# Designing a minibinder for ribosomal protein L30e

The target is the 50S ribosomal protein L30e from the TACK group.

Target sequence: MEDEVRLAYSSGKVIIGYRKAVKYLKTGKEKPKAIVIAENMPSHMRDMILYLAKMSNVPVIKYPGKSIDLGRAVRKPFFVSTIVIIDPGESRILELAEQKEGS

Starting binder sequence: MEEERREELEFYRAKLREYRRELREIGSRFYSEENLGRMEELFERLEDLEEEIRKNPELYRKLREMIEEIRALFQEIFQLMIEIERNQ

Predicted starting complex, target first:
């Protein structure tokens, strides 16, 4: 999954970071295709993202790794708990979202 | 104009001091998911604040050193947390 997230970052359009994700979901013009969240998100942050995603009918993908790993995937020198996929580009990240949607 | 610029400088300097203080508090605590979340949010707040400051090159010039200091502190704490996670 790391390679698909990195490919979405490099070839598509993504929003990186929890605060930016919340702002975008509340006031963004373009509906995102998916939201990727790290395993070690604090529960209050995770609950907020899940709530906003549900209200906007946006699928949530659980990244199999911690925020340090997700930050590495998008070349950030820091923790990243949340990534919003606007355009998956050449990545197949949305195929993974469809597989996870039912769980 | 000069008085408005001084007031603006003092405002951003105070915000940077607040973020530095909060960052030092987080860095003094034990590793936890909650503290990682606090650091992530604080890092994003700093990015937003720096973006605002950079819109005014004169303001940025006066605050650059403090911004760089805070970013270095972030990296120091980040490296310590990586080392703690690796030694689990």
């Amino acid at each position: 999954m790391e390679d698909e997230v990195r490919l979405a970052y490099s070839s598509g359009k993504v929003i990186i970071g929890y605060r930016k994700a919340v702002k975008y979901l509340k006031t963004g013009k373009e509906k995102p295709k998916a939201i990727v969240i790290a395993e070690n998100m604090p529960s209050h942050m995770r609950d907020m993202i899940l709530y906003l995603a549900k209200m906007s009918n946006v699928p949530v993908i659980k990244y199999p790794g911690k925020s340090i790993d997700l930050g590495r995937a998008v070349r950030k020198p820091f923790f990243v708990s949340t990534i919003v996929i606007i355009d998956p580009g050449e990545s197949r990240i949305l195929e993974l979202a469809e597989q996870k949607e039912g769980s | 104009m000069e008085e408005e610029r001084r007031e603006e400088l003092e405002f951003y300097r105070a915000k940077l001091r607040e973020y530095r203080r909060e960052l030092r508090e987080i860095g003094s605590r034990f590793y936890s998911e909650e503290n990682l979340g606090r650091m992530e949010e604080l890092f994003e707040r700093l990015e937003d604040l720096e973006e605002e400051i950079r819109k005014n090159p004169e303001l940025y010039r006066k605050l650059r050193e403090m911004i760089e200091e805070i970013r270095a502190l972030f990296q120091e704490i980040f490296q310590l947390m990586i080392e703690i996670e690796r030694n689990q």

All structures and binding effects described here are computed predictions, not measurements.

## Step 1. R29Q + F43G + F78Y

The R29Q + F43G + F78Y variant is predicted to bind the target far more tightly than the starting design. In binder helix 2, G43 only grazes target F78, against which F43 was packed. In helix 3, Y78 keeps the old contacts with target P77, F78 and F79 and also reaches I68. Loop position 29 makes no lasting contact either way.

Binder E33 shifts from target N40 to P42 and hydrogen-bonds to S43, while binder M39 leaves target F78 and binder E47 loses its salt bridge to K20. Removing a bulky ring may let the helices settle differently, but no single replacement can be credited. All three carry forward as the baseline.

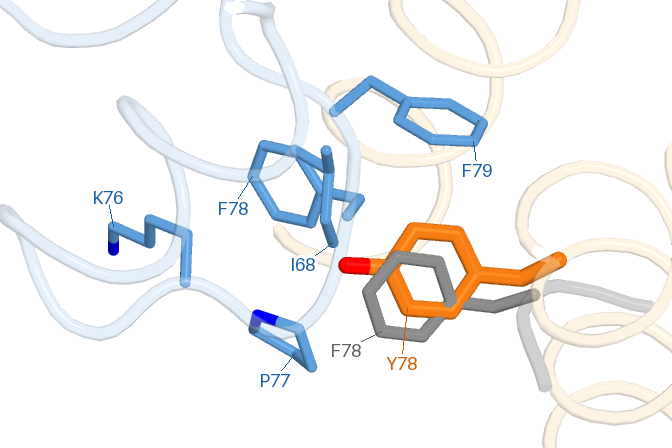
Binder F78Y beside target I68 and K76 to F79, with the old side chain gray, the new one orange and target residues blue. The close-ups each come from a single predicted structure, whose polar contacts are dashed; the discussion ignores those that don't recur across predictions.

## Step 2. M81L

M81L brings a predicted loss of affinity relative to the baseline. Both side chains pack against target F79 from helix 3, so the contacts do not explain the difference. Flexible methionine may fit the ring better than branched leucine does. The baseline keeps M81.

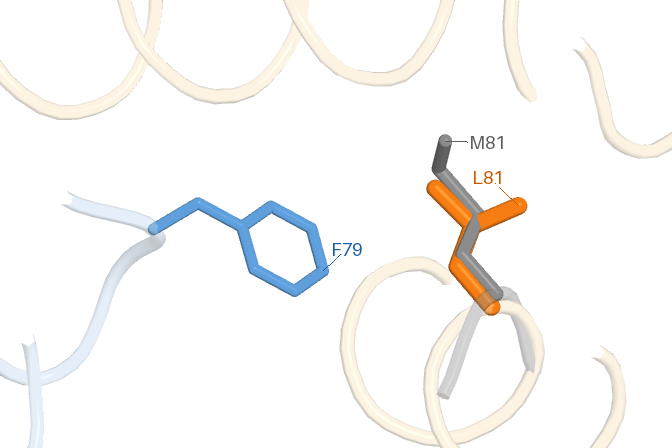
Binder M81L beside target F79.

## Step 3. L36A

Bearing L36A, the binder is predicted to bind less strongly than the baseline. Alanine in helix 2 still touches target F79, but offers less nonpolar surface. Binder E33 also returns to target N40, giving up P42 and its hydrogen bonds to S43. Leucine's bulk may help position this end of the helix, and it stays.

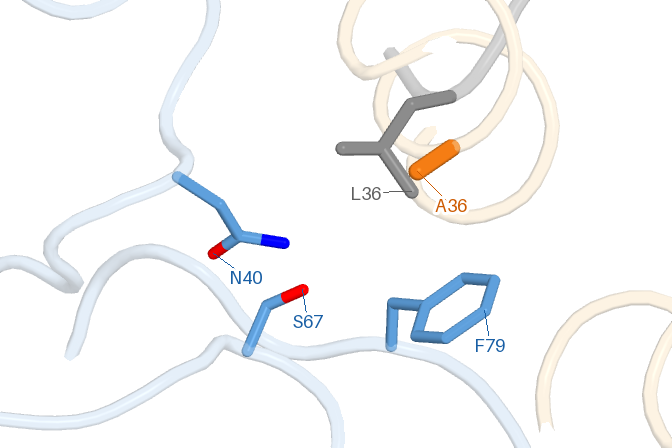
Binder L36A with target N40, S67 and F79.

## Step 4. F30E + L36A + M81L

In this binder, F30E + L36A + M81L reduces predicted binding. Loop position 30 has no stable target contact before or after. Binder A36 and L81 still meet target F79, and binder E33 shifts as in step 3. Since L36A and M81L are each unfavorable alone, the loss need not involve F30E. None is kept.

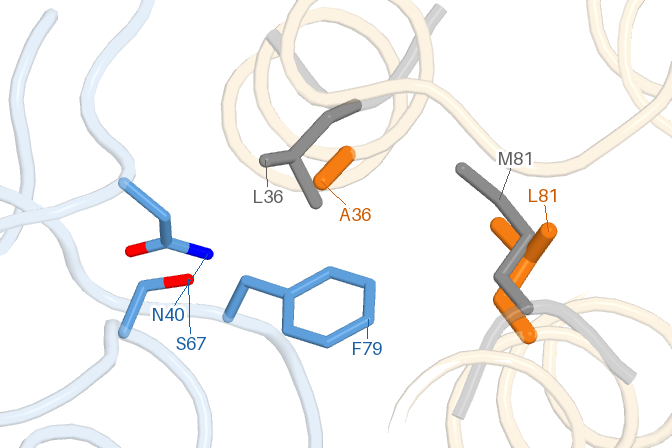
Binder L36A and M81L with target N40, S67 and F79.

## Step 5. G43F + E47H + E85P

The G43F + E47H + E85P variant is expected to bind far less tightly than the baseline, and the prediction cannot place it reliably on the target. It restores the ring at binder position 43, removes the charge that pairs binder E47 with target K76, and replaces binder E85, which meets target N40 and K66. Proline could also distort helix 3. These effects cannot be separated, and the baseline stands.

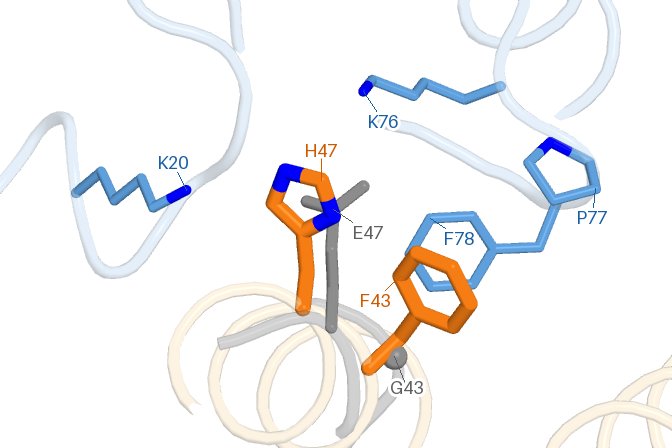
Binder E47H and G43F with target K20, K76, P77 and F78.

## Step 6. E40D + E44S + Y78L

E40D + E44S + Y78L points to a large loss of computed affinity, with no dependable binding arrangement predicted. In the baseline, binder E40 hydrogen-bonds to target Y18 and S81, binder E44 to the target backbone from Y18 to K20, and binder Y78 covers a nonpolar patch. Each replacement is smaller, so several anchors may fall short at once. All are dropped.

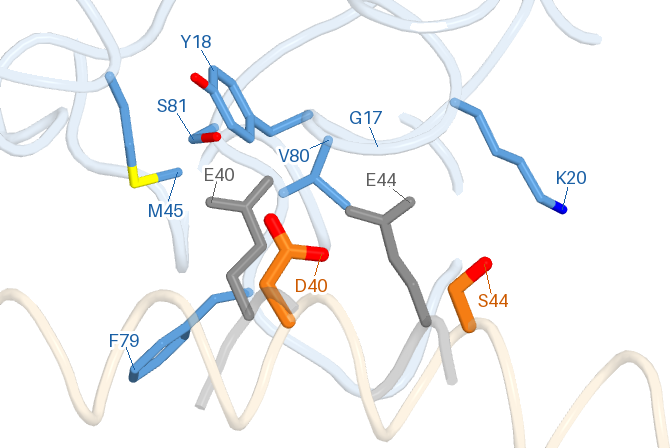
Binder E40D and E44S with target G17, Y18, K20 and F79 to S81.

## Step 7. E85L

Bearing E85L, the binder is expected to bind about as strongly as the baseline. Near the end of helix 3, glutamate hydrogen-bonds to target N40 and rests against K66, whereas leucine packs on target F79. The new nonpolar contact may offset the lost polar one. With no clear gain, E85 remains.

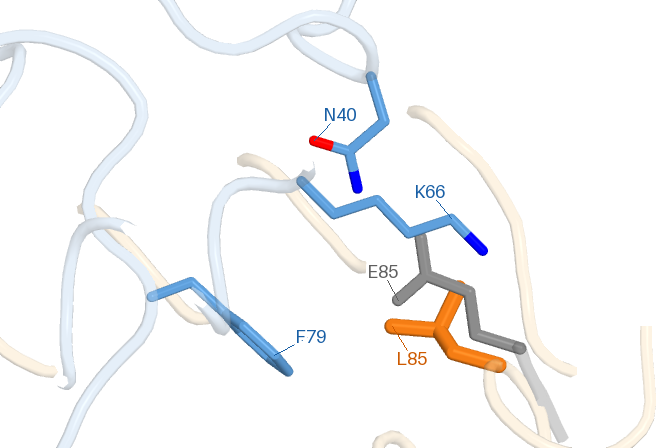
Binder E85L with target N40, K66 and F79.

## Step 8. I82T

I82T leaves predicted binding essentially unchanged. Isoleucine in helix 3 touches target I68 and F79, and the smaller, more polar threonine retains only I68. The contact with F79 therefore seems dispensable from this position. The baseline keeps I82.

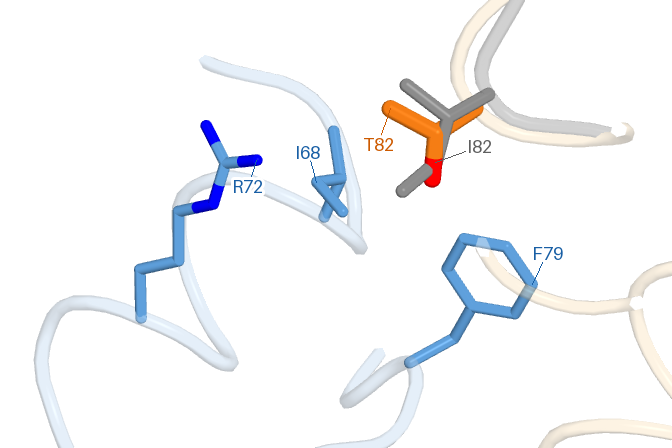
Binder I82T with target I68, R72 and F79.

## Step 9. E44R

Taken alone, E44R is predicted to weaken binding greatly, and no trustworthy complex emerges. Binder E44, in helix 2, forms a salt bridge with target K20 and hydrogen-bonds to the backbone of Y18, R19 and K20. Backbone NH groups suit a carboxylate. Arginine cannot accept their hydrogen bonds and would bring positive charge toward target R19 and K20. It is not kept.

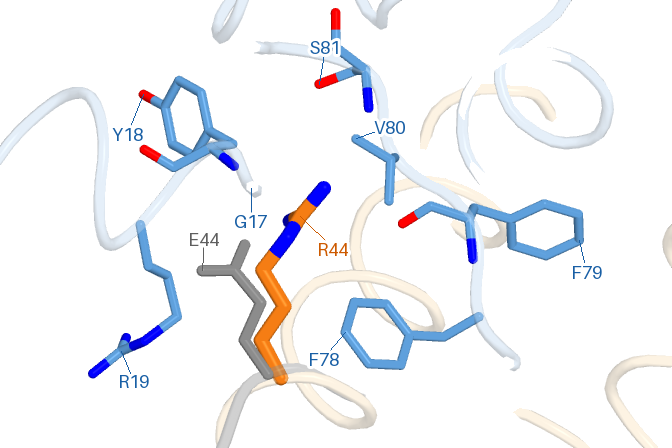
Binder E44R, laid onto the earlier design's pose, with target G17 to R19 and F78 to S81.

## Step 10. F74M

F74M signals a large drop in modelled affinity. The phenylalanine in helix 3 packs against target F78, while methionine finds no lasting target contact. Binder Y78 also loses target I68. A large nonpolar ring at position 74 may both cover the target and support its neighbor one helical turn away. F74 stays.

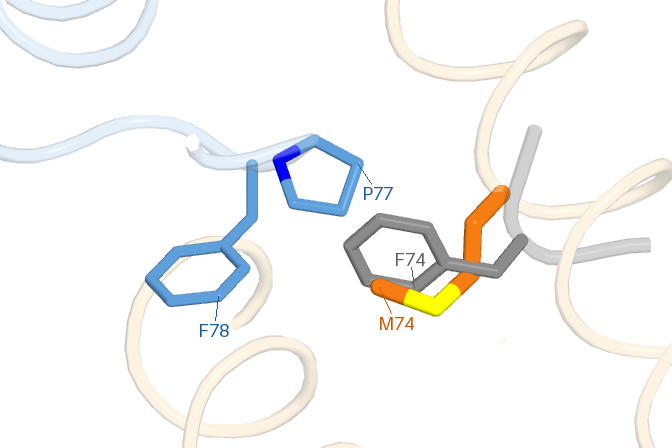
Binder F74M with target P77 and F78.

## Step 11. E40M

With E40M, the binder is predicted to bind far less strongly and has no well-defined position on the target. Binder E40 lies against target F79, V80 and S81, hydrogen-bonding to S81 and to the backbone of Y18 and S81. Methionine has similar reach but no carboxylate, suggesting that packing alone is insufficient here. The baseline keeps E40.

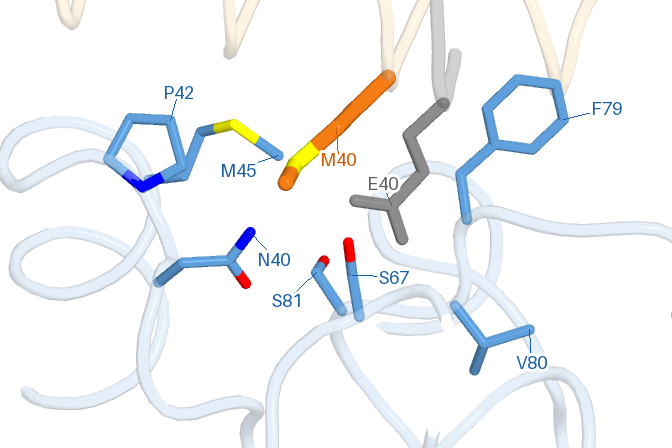
Binder E40M with target N40, P42, M45, S67 and F79 to S81.

## Step 12. E44Q

In this binder, E44Q sharply reduces predicted binding. Glutamine touches target K20 and F78, but the salt bridge and backbone hydrogen bonds of E44 disappear. Binder E41 also loses target Y18, and binder Q75 its hydrogen bond to the backbone of target P77. Because glutamine nearly matches glutamate in shape, the charged carboxylate is probably what matters. E44 remains.

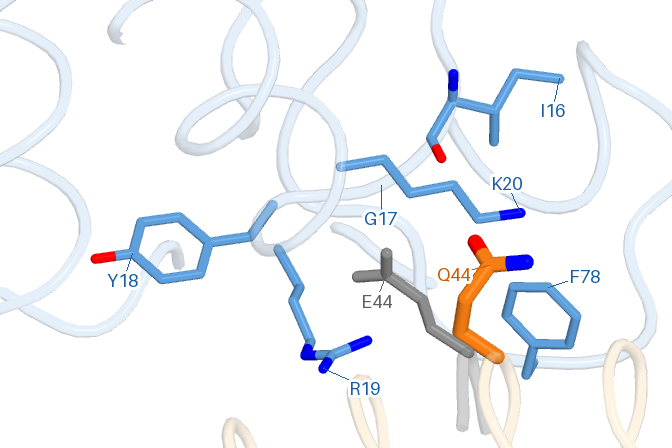
Binder E44Q with target I16 to K20 and F78.

## Step 13. E41A + E47L + F74H

The E41A + E47L + F74H variant is expected to bind much more weakly than the baseline. In helix 2, A41 gives up target Y18 and R19, while L47 still packs on target K76 and F78 but cannot form the salt bridge to K76. Binder H74 touches target F78 with a smaller, more polar ring. Any of these could contribute, and none carries forward.

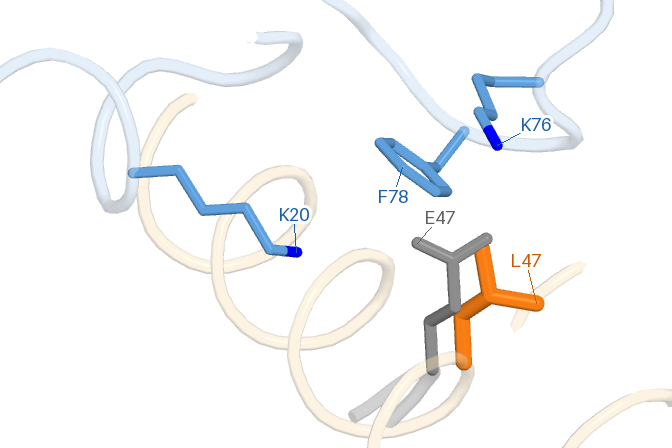
Binder E47L with target K20, K76 and F78.

## Step 14. L36F

L36F brings a large predicted loss of affinity. Phenylalanine keeps the contact with target F79 and adds P42, so the contacts alone do not account for the result. With alanine also unfavorable, this position seems to prefer leucine's intermediate size or its shape. L36 stays.

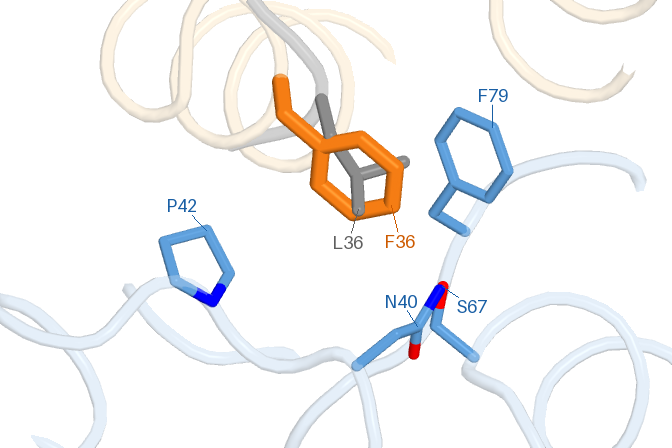
Binder L36F with target N40, P42, S67 and F79.

## Step 15. E85N

Bearing E85N, the binder is expected to bind less strongly. The hydrogen bond to target N40 gives way to one between the binder's backbone and target K66. Binder L36 gains target P42, and binder R86 is no longer close to the like-charged target R72, yet the net result is unfavorable. Asparagine may offer neither glutamate's reach and charge nor leucine's compensating packing. E85 is retained.

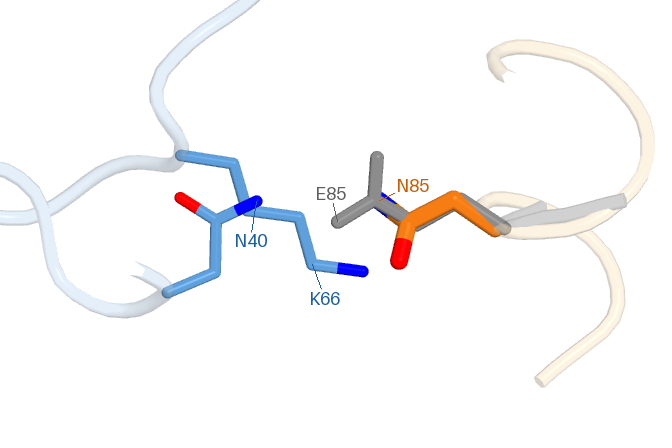
Binder E85N with target N40 and K66.

## Step 16. M39G

M39G greatly reduces predicted binding. Methionine packs on target F79 from helix 2, and glycine has no side chain to do so. Binder E41, I82 and E85 also lose target Y18, F79 and N40, respectively. These scattered losses suggest a looser interface, perhaps worsened by glycine's tendency to destabilize helices. M39 stays.

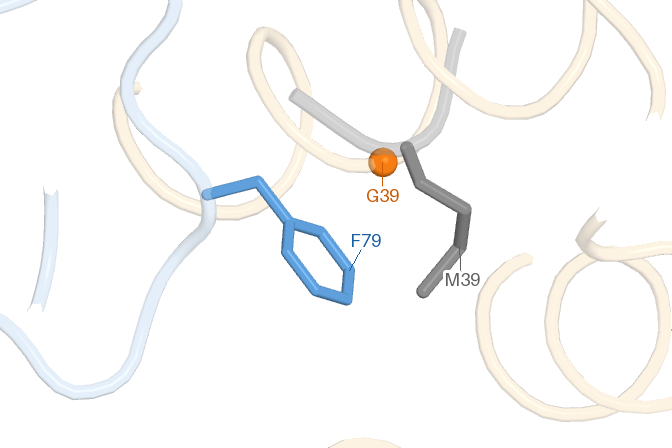
Binder M39G beside target F79.

## Step 17. L36F + E44S + Y78I

The L36F + E44S + Y78I variant is predicted to bind less tightly than the baseline. Binder F36 still meets target F79. Binder S44 hydrogen-bonds to target R19 but lacks glutamate's backbone bonds and salt bridge, and binder I78 keeps target F78 and F79 while losing I68 and P77. The decline is milder than for L36F alone, a warning that effects do not simply add. The baseline is unchanged.

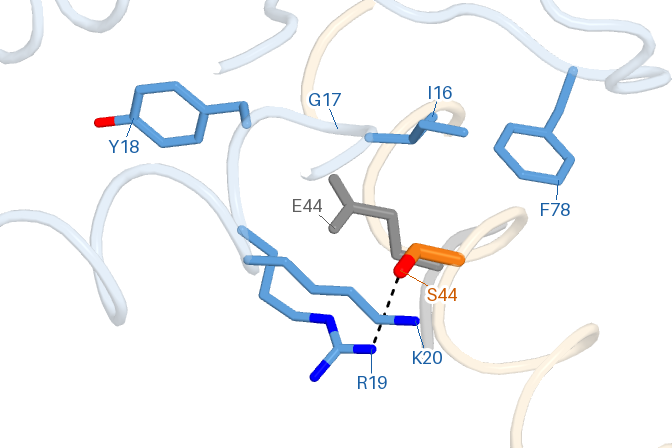
Binder E44S with target I16 to K20 and F78.

## Step 18. E44G + Q75W + R86E

E44G + Q75W + R86E points to a large loss of computed affinity, and the prediction settles on no reliable complex. Glycine removes the binder's carboxylate at position 44, and tryptophan replaces binder Q75, which hydrogen-bonds to the backbone of target P77. R86E could in principle relieve repulsion with target R72, but any benefit is hidden. Losing E44 is a plausible cause, though not isolated here. None is kept.

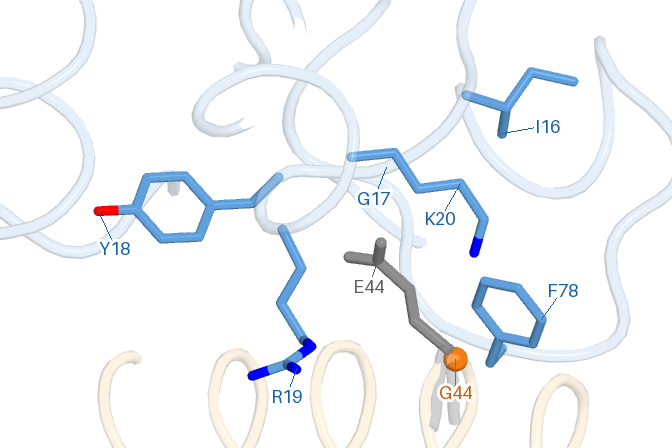
Binder E44G, laid onto the earlier design's pose, with target I16 to K20 and F78.

## Step 19. R13L

Bearing R13L, the binder is predicted to bind more strongly than the baseline. Position 13, in helix 1, has no persistent target contact with either residue. Binder E41, E44 and I82 even lose packing against target Y18, F78 and F79, respectively, so the contacts do not explain the gain. Leucine may stabilize the binder's own fold. R13L joins the baseline.

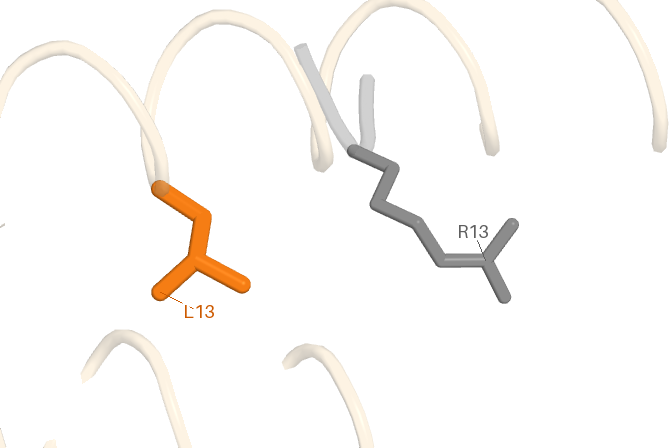
Binder R13L, with the old binder laid onto the new pose and no target residue near enough to draw.

## The final design

The best design is R13L + R29Q + F43G + F78Y. It is predicted to bind far better than the starting binder, and its interface is modelled with confidence.

Final sequence: MEEERREELEFYLAKLREYRRELREIGSQFYSEENLGRMEELGERLEDLEEEIRKNPELYRKLREMIEEIRALFQEIYQLMIEIERNQ

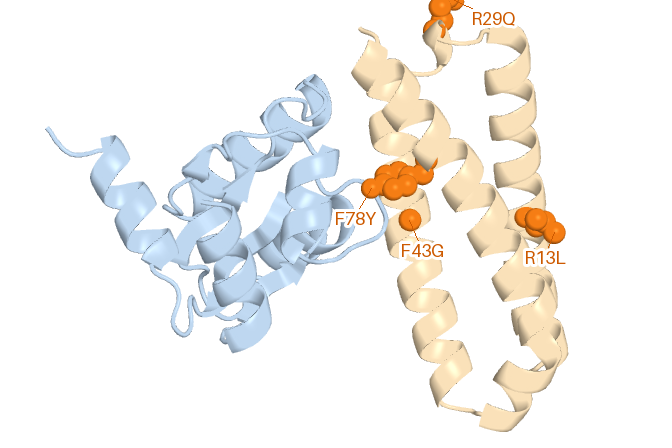
The final complex, with the target pale blue, the binder pale orange and side chains that differ from the start as orange spheres.

## What this target wants from a binder

The predictions favor glutamates at binder positions 40 and 44. E40 hydrogen-bonds to target Y18 and S81, and E44 to the backbone of the target's basic R19 and K20. Every variant that replaces either glutamate fares worse. Binder E47 and D48 add salt bridges to target K76 and to R19 and K20, respectively, though neither is tested alone.

They also favor well-fitted nonpolar side chains around target P77, F78 and F79. Binder L36, M39 and M81 surround F79, binder F74 meets F78, and binder Y78 spans the patch out to I68. Tyrosine at 78 and glycine at 43 are supported only as part of a group. Binder position 82 tolerates threonine, and position 85 accepts glutamate or leucine better than asparagine. Away from the interface, leucine is favored over arginine at binder position 13.

The predictions argue against neutralizing the key glutamates, putting positive charge at position 44, shrinking or enlarging L36, stripping the side chain from M39, or giving up the ring of F74. Even the mild M81L is disfavored, so side-chain shape appears to matter as well as hydrophobicity.